Antibody Fv design against a DUF7675 domain-containing protein

The starting design is an antibody Fv that sits mainly on the loops of its target, a DUF7675 domain-containing protein, with its light chain also reaching a helical aromatic patch.

Target: MLSDFYKKNKNDKVWWIDDLDSIGKYMFSFDKIKIFNLFADYPHNLTPEQKEIFDKENPYWKDFFKERTK

Starting design: VH: EVQLQQSGAELARPGASVKLSCKASGYTFTSHIMQWVKQRPGQGLEWIGAIHPEKGRTRYIQNFKGKATLTADKSSSTAYMQLSSLASEDSAVYYCARRGPPGNGPGLGYWGQGTSVTVSS VL: DIVMTQSPASLSMAIGEKVTIRCITSTDILYNVNWYQQKPGEPPKLLISEFGVLQPGVPSRFSSSGYGTDFVFTIENMLSEDVADYYCLQLYELPLTFGGGTKLEIK

Backbone model:
């Protein structure tokens, strides 16, 4: 279970998953308990605090979704 | 920087086995699945399967069950693919690959240089 | 398994022309298609990920579109450096499956 989670950068707070059951998907977590699917859950299923954390660590995705919601 | 260094070319006879290696560096080996792709000369790409190195869990396309066996050595950060009962149709280049960084999408962004296997009669 | 029917199998285009390559899938895969370029002697290179996400360093003349079962890859203003084989890949479910490929040449 813990080996399925990794951090993009050492000091990041967001955990990512690369696993056989998540091939082709971006799965991430803030606590290794609740798992989010990027394209299903961002941003509306994140709390404001979670979104702030995610956006700070993932500016590419922040800009990507911002451009798609113009 | 993520790098996948594959073992050198193999020349084998029909019926033999070969074991290909893919040494990973620049990331935590046990946190990512390693995927394998076949390409016959002048042909397209074919997904073989994947392994999660931590517990050795695997998935294979049906055509490669019994043909390919994926393993991983955590201590050397090396993934392996053994091809058994070699035949002429196994002559191909074999790639290991890993998904790219989360900011670039889940596609296969990191590839080894490929290992050529030639099965001669 | 999901079948990816890629067309055309080969294509000759003049410099500056628009290149169009299609992949038709045997089942609905939402947006879960990738596009790869492969030059002789090299491994495949990921150009475009799901949702048309262009990879770093890939020129903006490359794009893709589509949803469900019908996907299109486009090169605006073909250059000689675009001569290569191109593949679609579905990542919707295991086993992952590639399209048959398109050999792109200069006319």
């Amino acid at each position: 279970m813990l080996s399925d989670f990794y951090k993009k950068n050492k000091n990041d707070k967001v955990w990512w998953i690369d696993d056989l059951d998540s091939i082709g998907k971006y799965m991430f977590s803030f606590d290794k308990i609740k798992i989010f699917n990027l394209f299903a859950d961002y941003p509306h299923n994140l709390t404001p605090e979670q979104k702030e954390i995610f956006d700070k660590e993932n500016p590419y995705w922040k800009d990507f979704f911002k451009e798609r919601t113009k | 920087e993520v790098q996948l260094q594959q073992s050198g070319a193999e020349l084998a006879r029909p019926g033999a086995s070969v074991k290909l290696s893919c040494k990973a560096s620049g990331y935590t080996f046990t946190s990512h699945i390693m995927q394998w792709v076949k390409q016959r000369p002048g042909q397209g790409l074919e997904w073989i399967g994947a392994i999660h190195p931590e517990k050795g869990r695997t998935r294979y396309i049906q055509n490669f069950k019994g043909k390919a066996t994926l393993t991983a050595d955590k201590s050397s950060s090396t993934a392996y693919m053994q091809l058994s009962s070699l035949a002429s149709e196994d002559s191909a280049v074999y790639y290991c690959a890993r998904r790219g960084p989360p900011g670039n999408g889940p596609g296969l962004g990191y590839w080894g240089q490929g290992t050529s296997v030639t099965v001669s009669s | 398994d999901i079948v990816m029917t890629q067309s055309p199998a080969s294509l000759s285009m003049a410099i500056g022309e628009k290149v169009t390559i299609r992949c038709i899938t045997s089942t609905d895969i939402l947006y879960n298609v990738n596009w790869y370029q492969q030059k002789p002697g090299e491994p495949p290179k990921l150009l475009i990920s799901e949702f048309g996400v262009l990879q770093p360093g890939v020129p903006s003349r490359f794009s893709s579109s589509g949803y469900g079962t019908d996907f299109v890859f486009t090169i605006e203003n073909m250059l000689s450096e675009d001569v290569a084989d191109y593949y679609c890949l579905q990542l919707y479910e295991l086993p992952l499956t590639f399209g048959g490929g398109t050999k792109l040449e200069i006319k």

Numbering is sequential along each chain. Heavy H32, I33, R57, R59 and R99 meet the largely acidic target loop from D18 to I23, while heavy P102 lies against target Y6, K8 and W16. Light L94 and L96 touch target I23, and light F51 and V53 cover target F39, Y60 and F64. All structures and outcomes here are computed predictions, not measurements. Each candidate is built on the current lead, initially the starting design, and compared with it.

1. Heavy S31R with light V53I. Predicted outcome: loss of affinity. Heavy S31 rests against target Y6, whereas the long arginine only grazes Y6 and D18. Light I53 keeps valine's contact with target Y60. The looser fit at Y6 may matter, though heavy P101 now reaches that ring, so the contacts leave the cause uncertain.

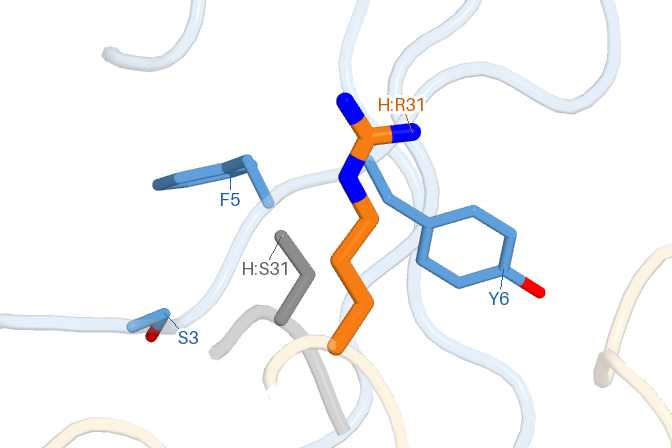
Heavy S31R near target S3, F5 and Y6, with the old side chain gray, the new one orange and target residues blue. In every panel, a dashed line is a polar contact in that particular model; only those that persist from model to model count as bonds in the text.

2. With heavy I33Y and light F51L, computed binding is greatly weakened. Heavy Y33 keeps the backbone hydrogen bond to target D18 but loses target I23. Light F51 lies against target F39 and F64, while leucine only brushes F39. Losing nonpolar contact at both sites plausibly explains the drop.

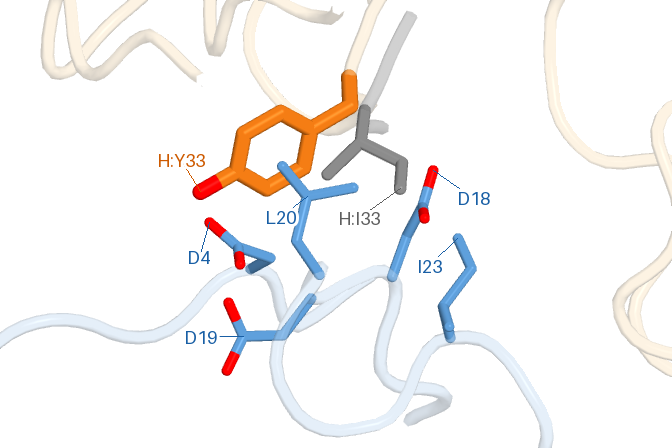
Heavy I33Y beside target D18, D19, L20 and I23.

3. For the heavy I33L and heavy G103K variant, predicted binding strength stays about the same. Leucine, an isomer of isoleucine, preserves the contacts with target D18, D19, L20 and I23. Lysine leans on target Y60, which glycine hardly reaches, without evident benefit. The lead is unchanged.

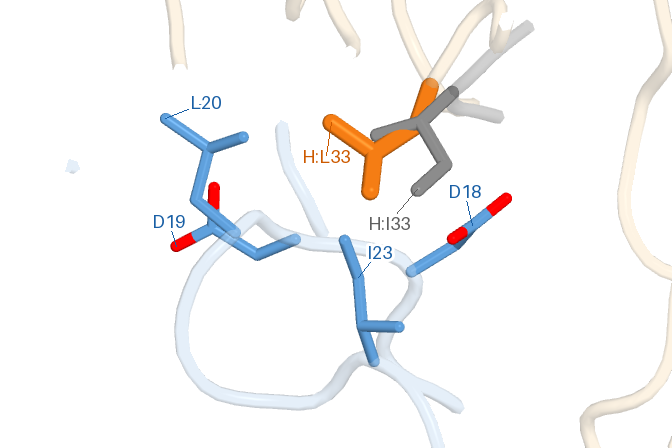
Heavy I33L beside target D18, D19, L20 and I23.

4. Heavy P106M with light V53F. Predicted outcome: little change in affinity. Methionine keeps proline's contacts with target G24 and Y26, adding K25 and a backbone hydrogen bond to Y26. Phenylalanine extends from target Y60 to W61. Light L96 loses target I23, perhaps offsetting these additions, and neither swap is kept.

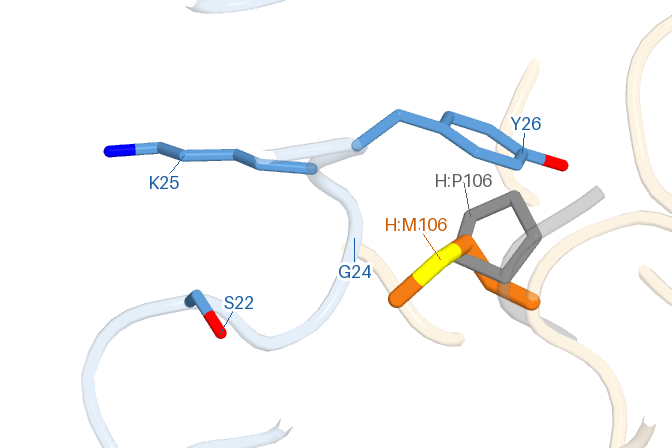
Heavy P106M near target G24, K25 and Y26.

5. With heavy S31G and light F51M, modelled binding is weakened. Without the serine side chain, heavy position 31 only skims target Y6. Methionine still reaches target F39 and F64, though a flexible chain may match them less well than a ring. Either swap could be responsible.

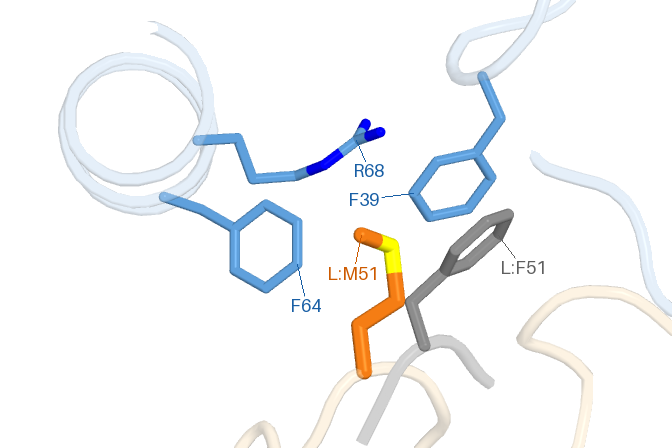
Light F51M near target F39, F64 and R68.

6. For the heavy R99Y and heavy G105A variant, predicted binding strength shrinks. Arginine lies against target D18, which tyrosine scarcely touches, and alanine loses glycine's faint contacts with target Y26 and W61. Heavy I33 and light L96 also release target I23. Removing a positive charge beside an aspartate is a likely cost.

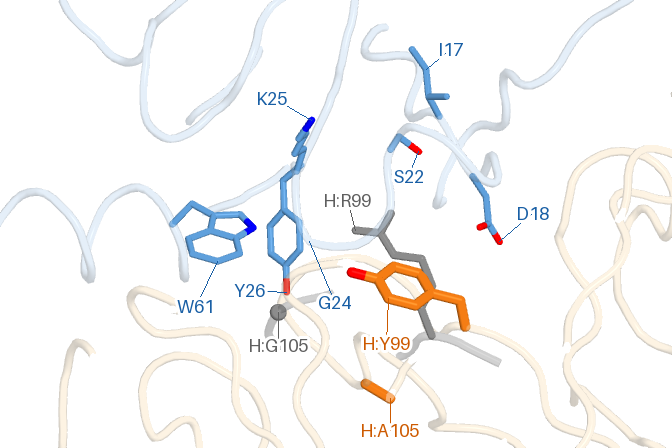
Heavy R99Y and G105A with target D18, G24, Y26 and W61.

7. Heavy R57K with light L54Y. Predicted outcome: about the same affinity. Lysine stays against target L20 but forms its salt bridge with D21 instead of D19. Heavy K55 takes over target D19, suggesting that this acidic loop accepts several arrangements of positive charge. Light position 54 has no stable contact before or after. The lead stands.

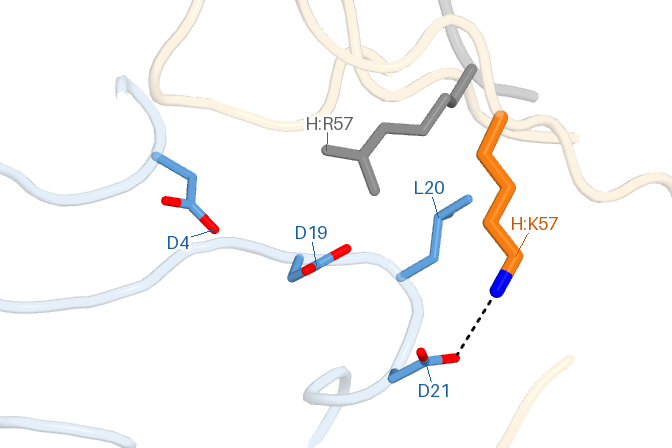
Heavy R57K beside target D19, L20 and D21.

8. With light F51M and light L94D, computed binding is essentially unchanged. Methionine keeps target F64 but loses F39, and aspartate gives up leucine's contact with target I23. A new hydrogen bond from heavy R59 to the target L20 backbone may compensate. Neither swap is kept.

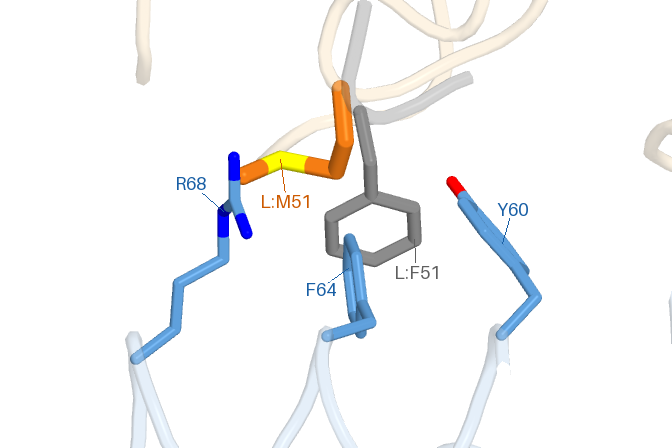
Light F51M near target Y60, F64 and R68, with the old binder overlaid on the new pose.

9. For the heavy I33L and light L91T variant, predicted binding strength grows. Heavy L33 retains isoleucine's contacts. Light L91 only brushes target I23 and G24, whereas T91 forms a backbone-to-backbone hydrogen bond with G24, perhaps because its smaller side chain allows a closer approach. Light L94 gains target L20 as light L96 loses I23. Candidate 3 hints that the threonine matters more, but neither swap is tested alone. Both carry forward in the new lead.

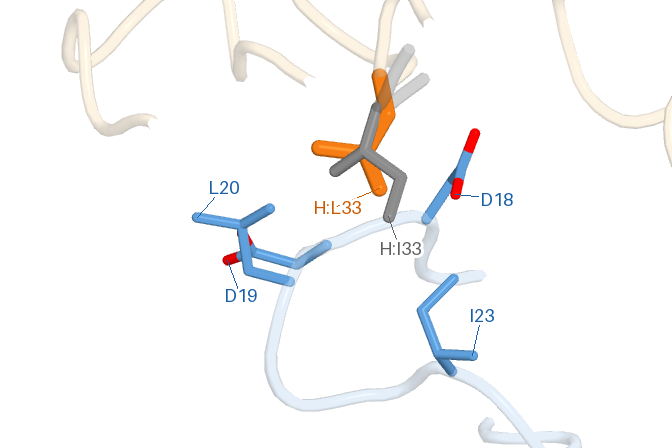
Heavy I33L with target D18, D19, L20 and I23.

10. Heavy G103S with heavy P106G. Predicted outcome: gain of affinity. Serine settles against target K8, previously just grazed, while heavy G106 gives up most of proline's contact with target Y26. Heavy R99 now meets target D18 and hydrogen-bonds to the K25 backbone, and light N32 bonds to the target G24 backbone. Shifting flexibility within the binder loop may allow this fit, outweighing the loss of heavy L33's contact with target I23 and heavy R59's salt bridge to target D21. Both swaps join the lead.

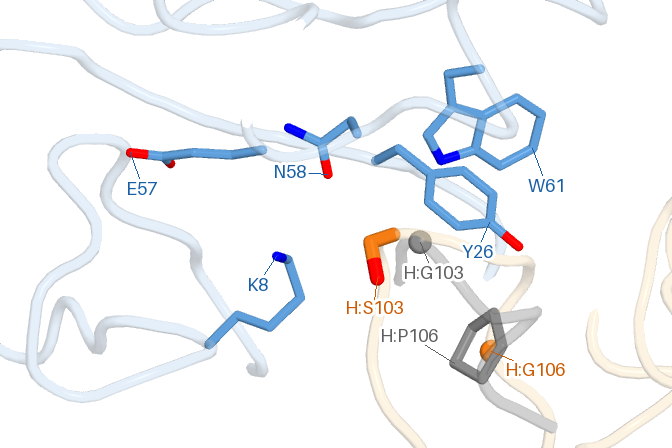
Heavy G103S and P106G with target K8, Y26, N58 and W61.

11. With heavy H32Y and light E50F, modelled binding is far weaker than in the current lead. Heavy H32 hydrogen-bonds to target D18, and light E50 to target Y26. The new rings touch those residues without the bonds, and heavy R99 and light N32 lose their bonds to the target backbone. Added packing and new salt bridges elsewhere apparently cannot replace this polar network.

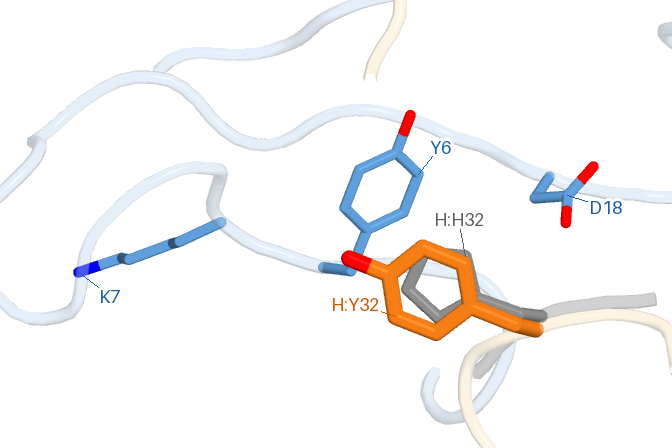
Heavy H32Y near target Y6, K7 and D18.

12. For the heavy G105K and light V53G variant, predicted binding strength holds about level. Neither new residue makes a lasting contact, so valine's packing against target Y60 disappears. Heavy N104 picks up Y60 and light Y31 reaches target F64, which may make up the difference. The lead stays.

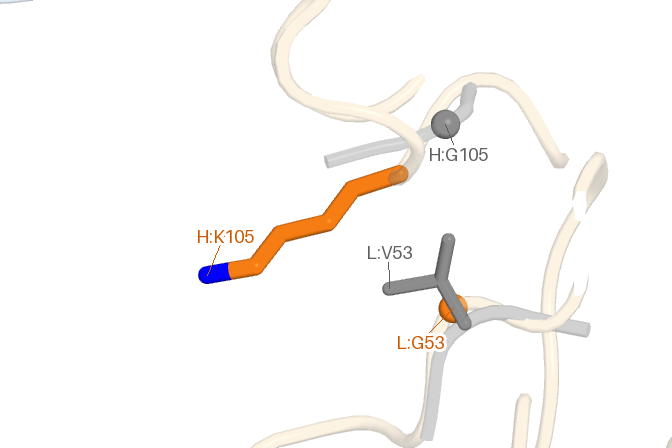
Heavy G105K and light V53G, with the old binder overlaid on the new pose and no target residue close enough to draw.

13. Heavy S31R with heavy G105D. Predicted outcome: loss of affinity. Arginine turns serine's faint contacts into packing against target D4 and Y6 and a hydrogen bond to the F5 backbone. Aspartate, like glycine, only skims target Y26, and heavy P102 loses that ring. This loss, or the added negative charge, may outweigh the new contacts.

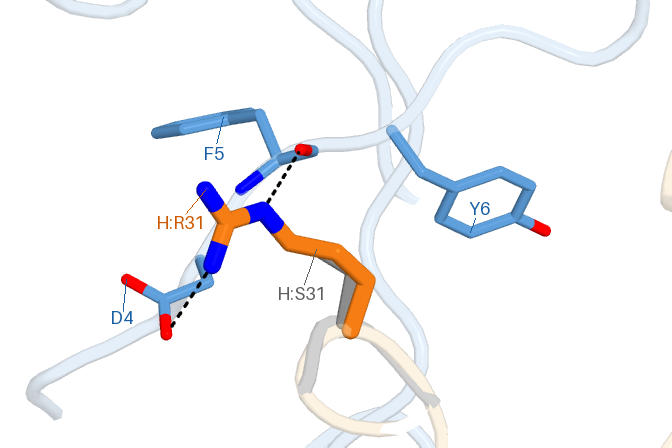
Heavy S31R beside target D4, F5 and Y6.

14. With heavy L33F and light N32D, computed binding is weakened. Phenylalanine loses leucine's contact with target D19, as do heavy H52 and R57, suggesting that the ring fits this loop poorly. Aspartate lacks asparagine's amide donor, and the hydrogen bond to the target G24 backbone disappears.

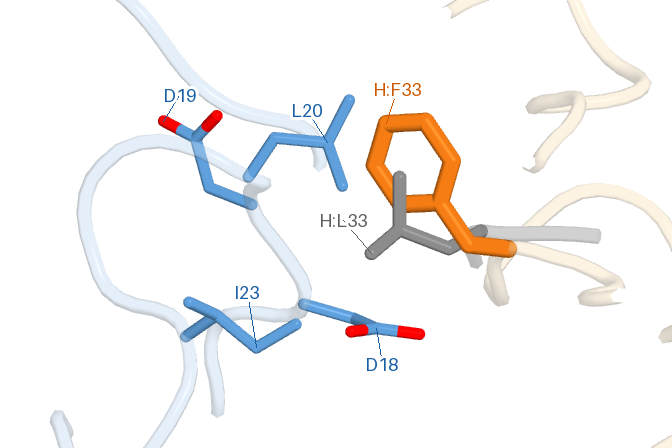
Heavy L33F beside target D18, D19, L20 and I23.

15. For the heavy R99Y and heavy N104L variant, predicted binding strength falls. Tyrosine rests on target I23, giving up arginine's contact with D18 and bond to the K25 backbone. Light T91 also loses its bond to target G24. Heavy position 104 makes no stable contact either way, so, as in candidate 6, losing the arginine is the likelier cause.

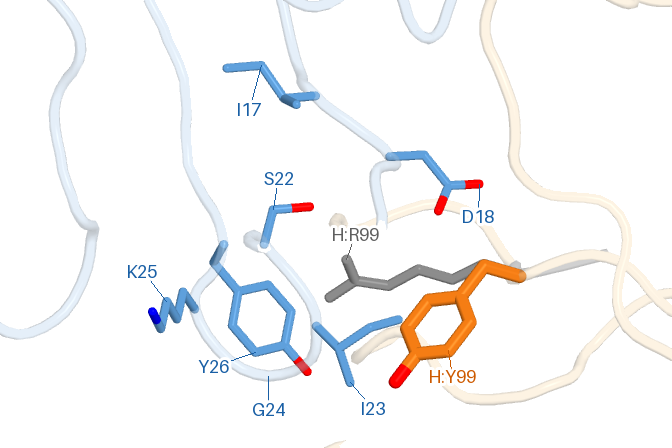
Heavy R99Y near target D18, I23, G24 and K25.

16. Heavy S103P with light N32Q. Predicted outcome: little change in affinity. Proline trades serine's contact with target K8 for Y60. Glutamine retains an amide and the hydrogen bond to the target G24 backbone. Heavy R99 exchanges its bond to target K25 for a salt bridge with D18. These trades appear to balance, and neither swap is kept.

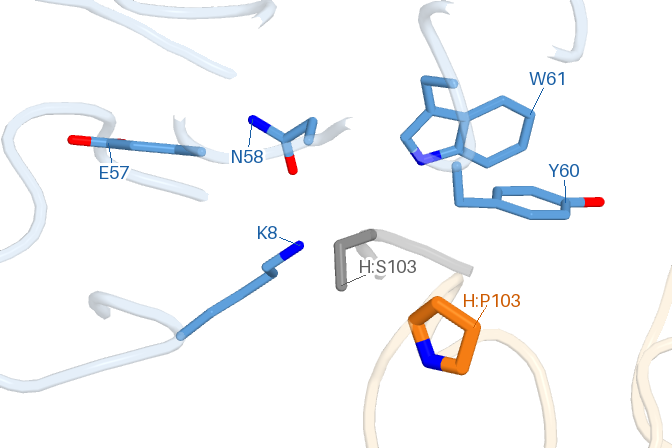
Heavy S103P near target K8, Y60 and W61.

The best design is candidate 10, which carries heavy I33L, G103S and P106G with light L91T. It is predicted to bind far better than the starting design, and its interface is modelled with confidence.

Final design: VH: EVQLQQSGAELARPGASVKLSCKASGYTFTSHLMQWVKQRPGQGLEWIGAIHPEKGRTRYIQNFKGKATLTADKSSSTAYMQLSSLASEDSAVYYCARRGPPSNGGGLGYWGQGTSVTVSS VL: DIVMTQSPASLSMAIGEKVTIRCITSTDILYNVNWYQQKPGEPPKLLISEFGVLQPGVPSRFSSSGYGTDFVFTIENMLSEDVADYYCLQTYELPLTFGGGTKLEIK

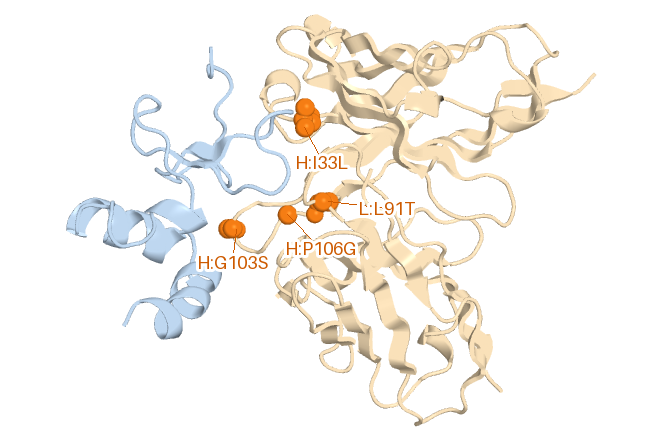
The final complex, with the target pale blue, the binder pale orange and side chains that differ from the start as orange spheres.

Against this target, the predictions favor polar partners for D18, D19 and the G24 to Y26 stretch. Heavy H32 bonds to target D18, heavy R99 spans target D18 and K25, and a basic residue at heavy 57 pairs with the acidic loop. An amide at light 32 and the backbone of light T91 hold target G24, while light E50 bonds to target Y26.

Around these, the predictions favor an aliphatic side chain at heavy 33 and serine at heavy 103 together with glycine at heavy 106. Heavy P102 and light F51 cover the target's aromatic residues, while light 53 tolerates very different sizes.

Because the swaps come in pairs, the cautions are inferences. The predictions disfavor aromatic rings at heavy 33 or 99, replacing heavy S31, leucine at light 51, aspartate at light 32, and trading the hydrogen bonds of heavy H32 and light E50 for bulkier packing.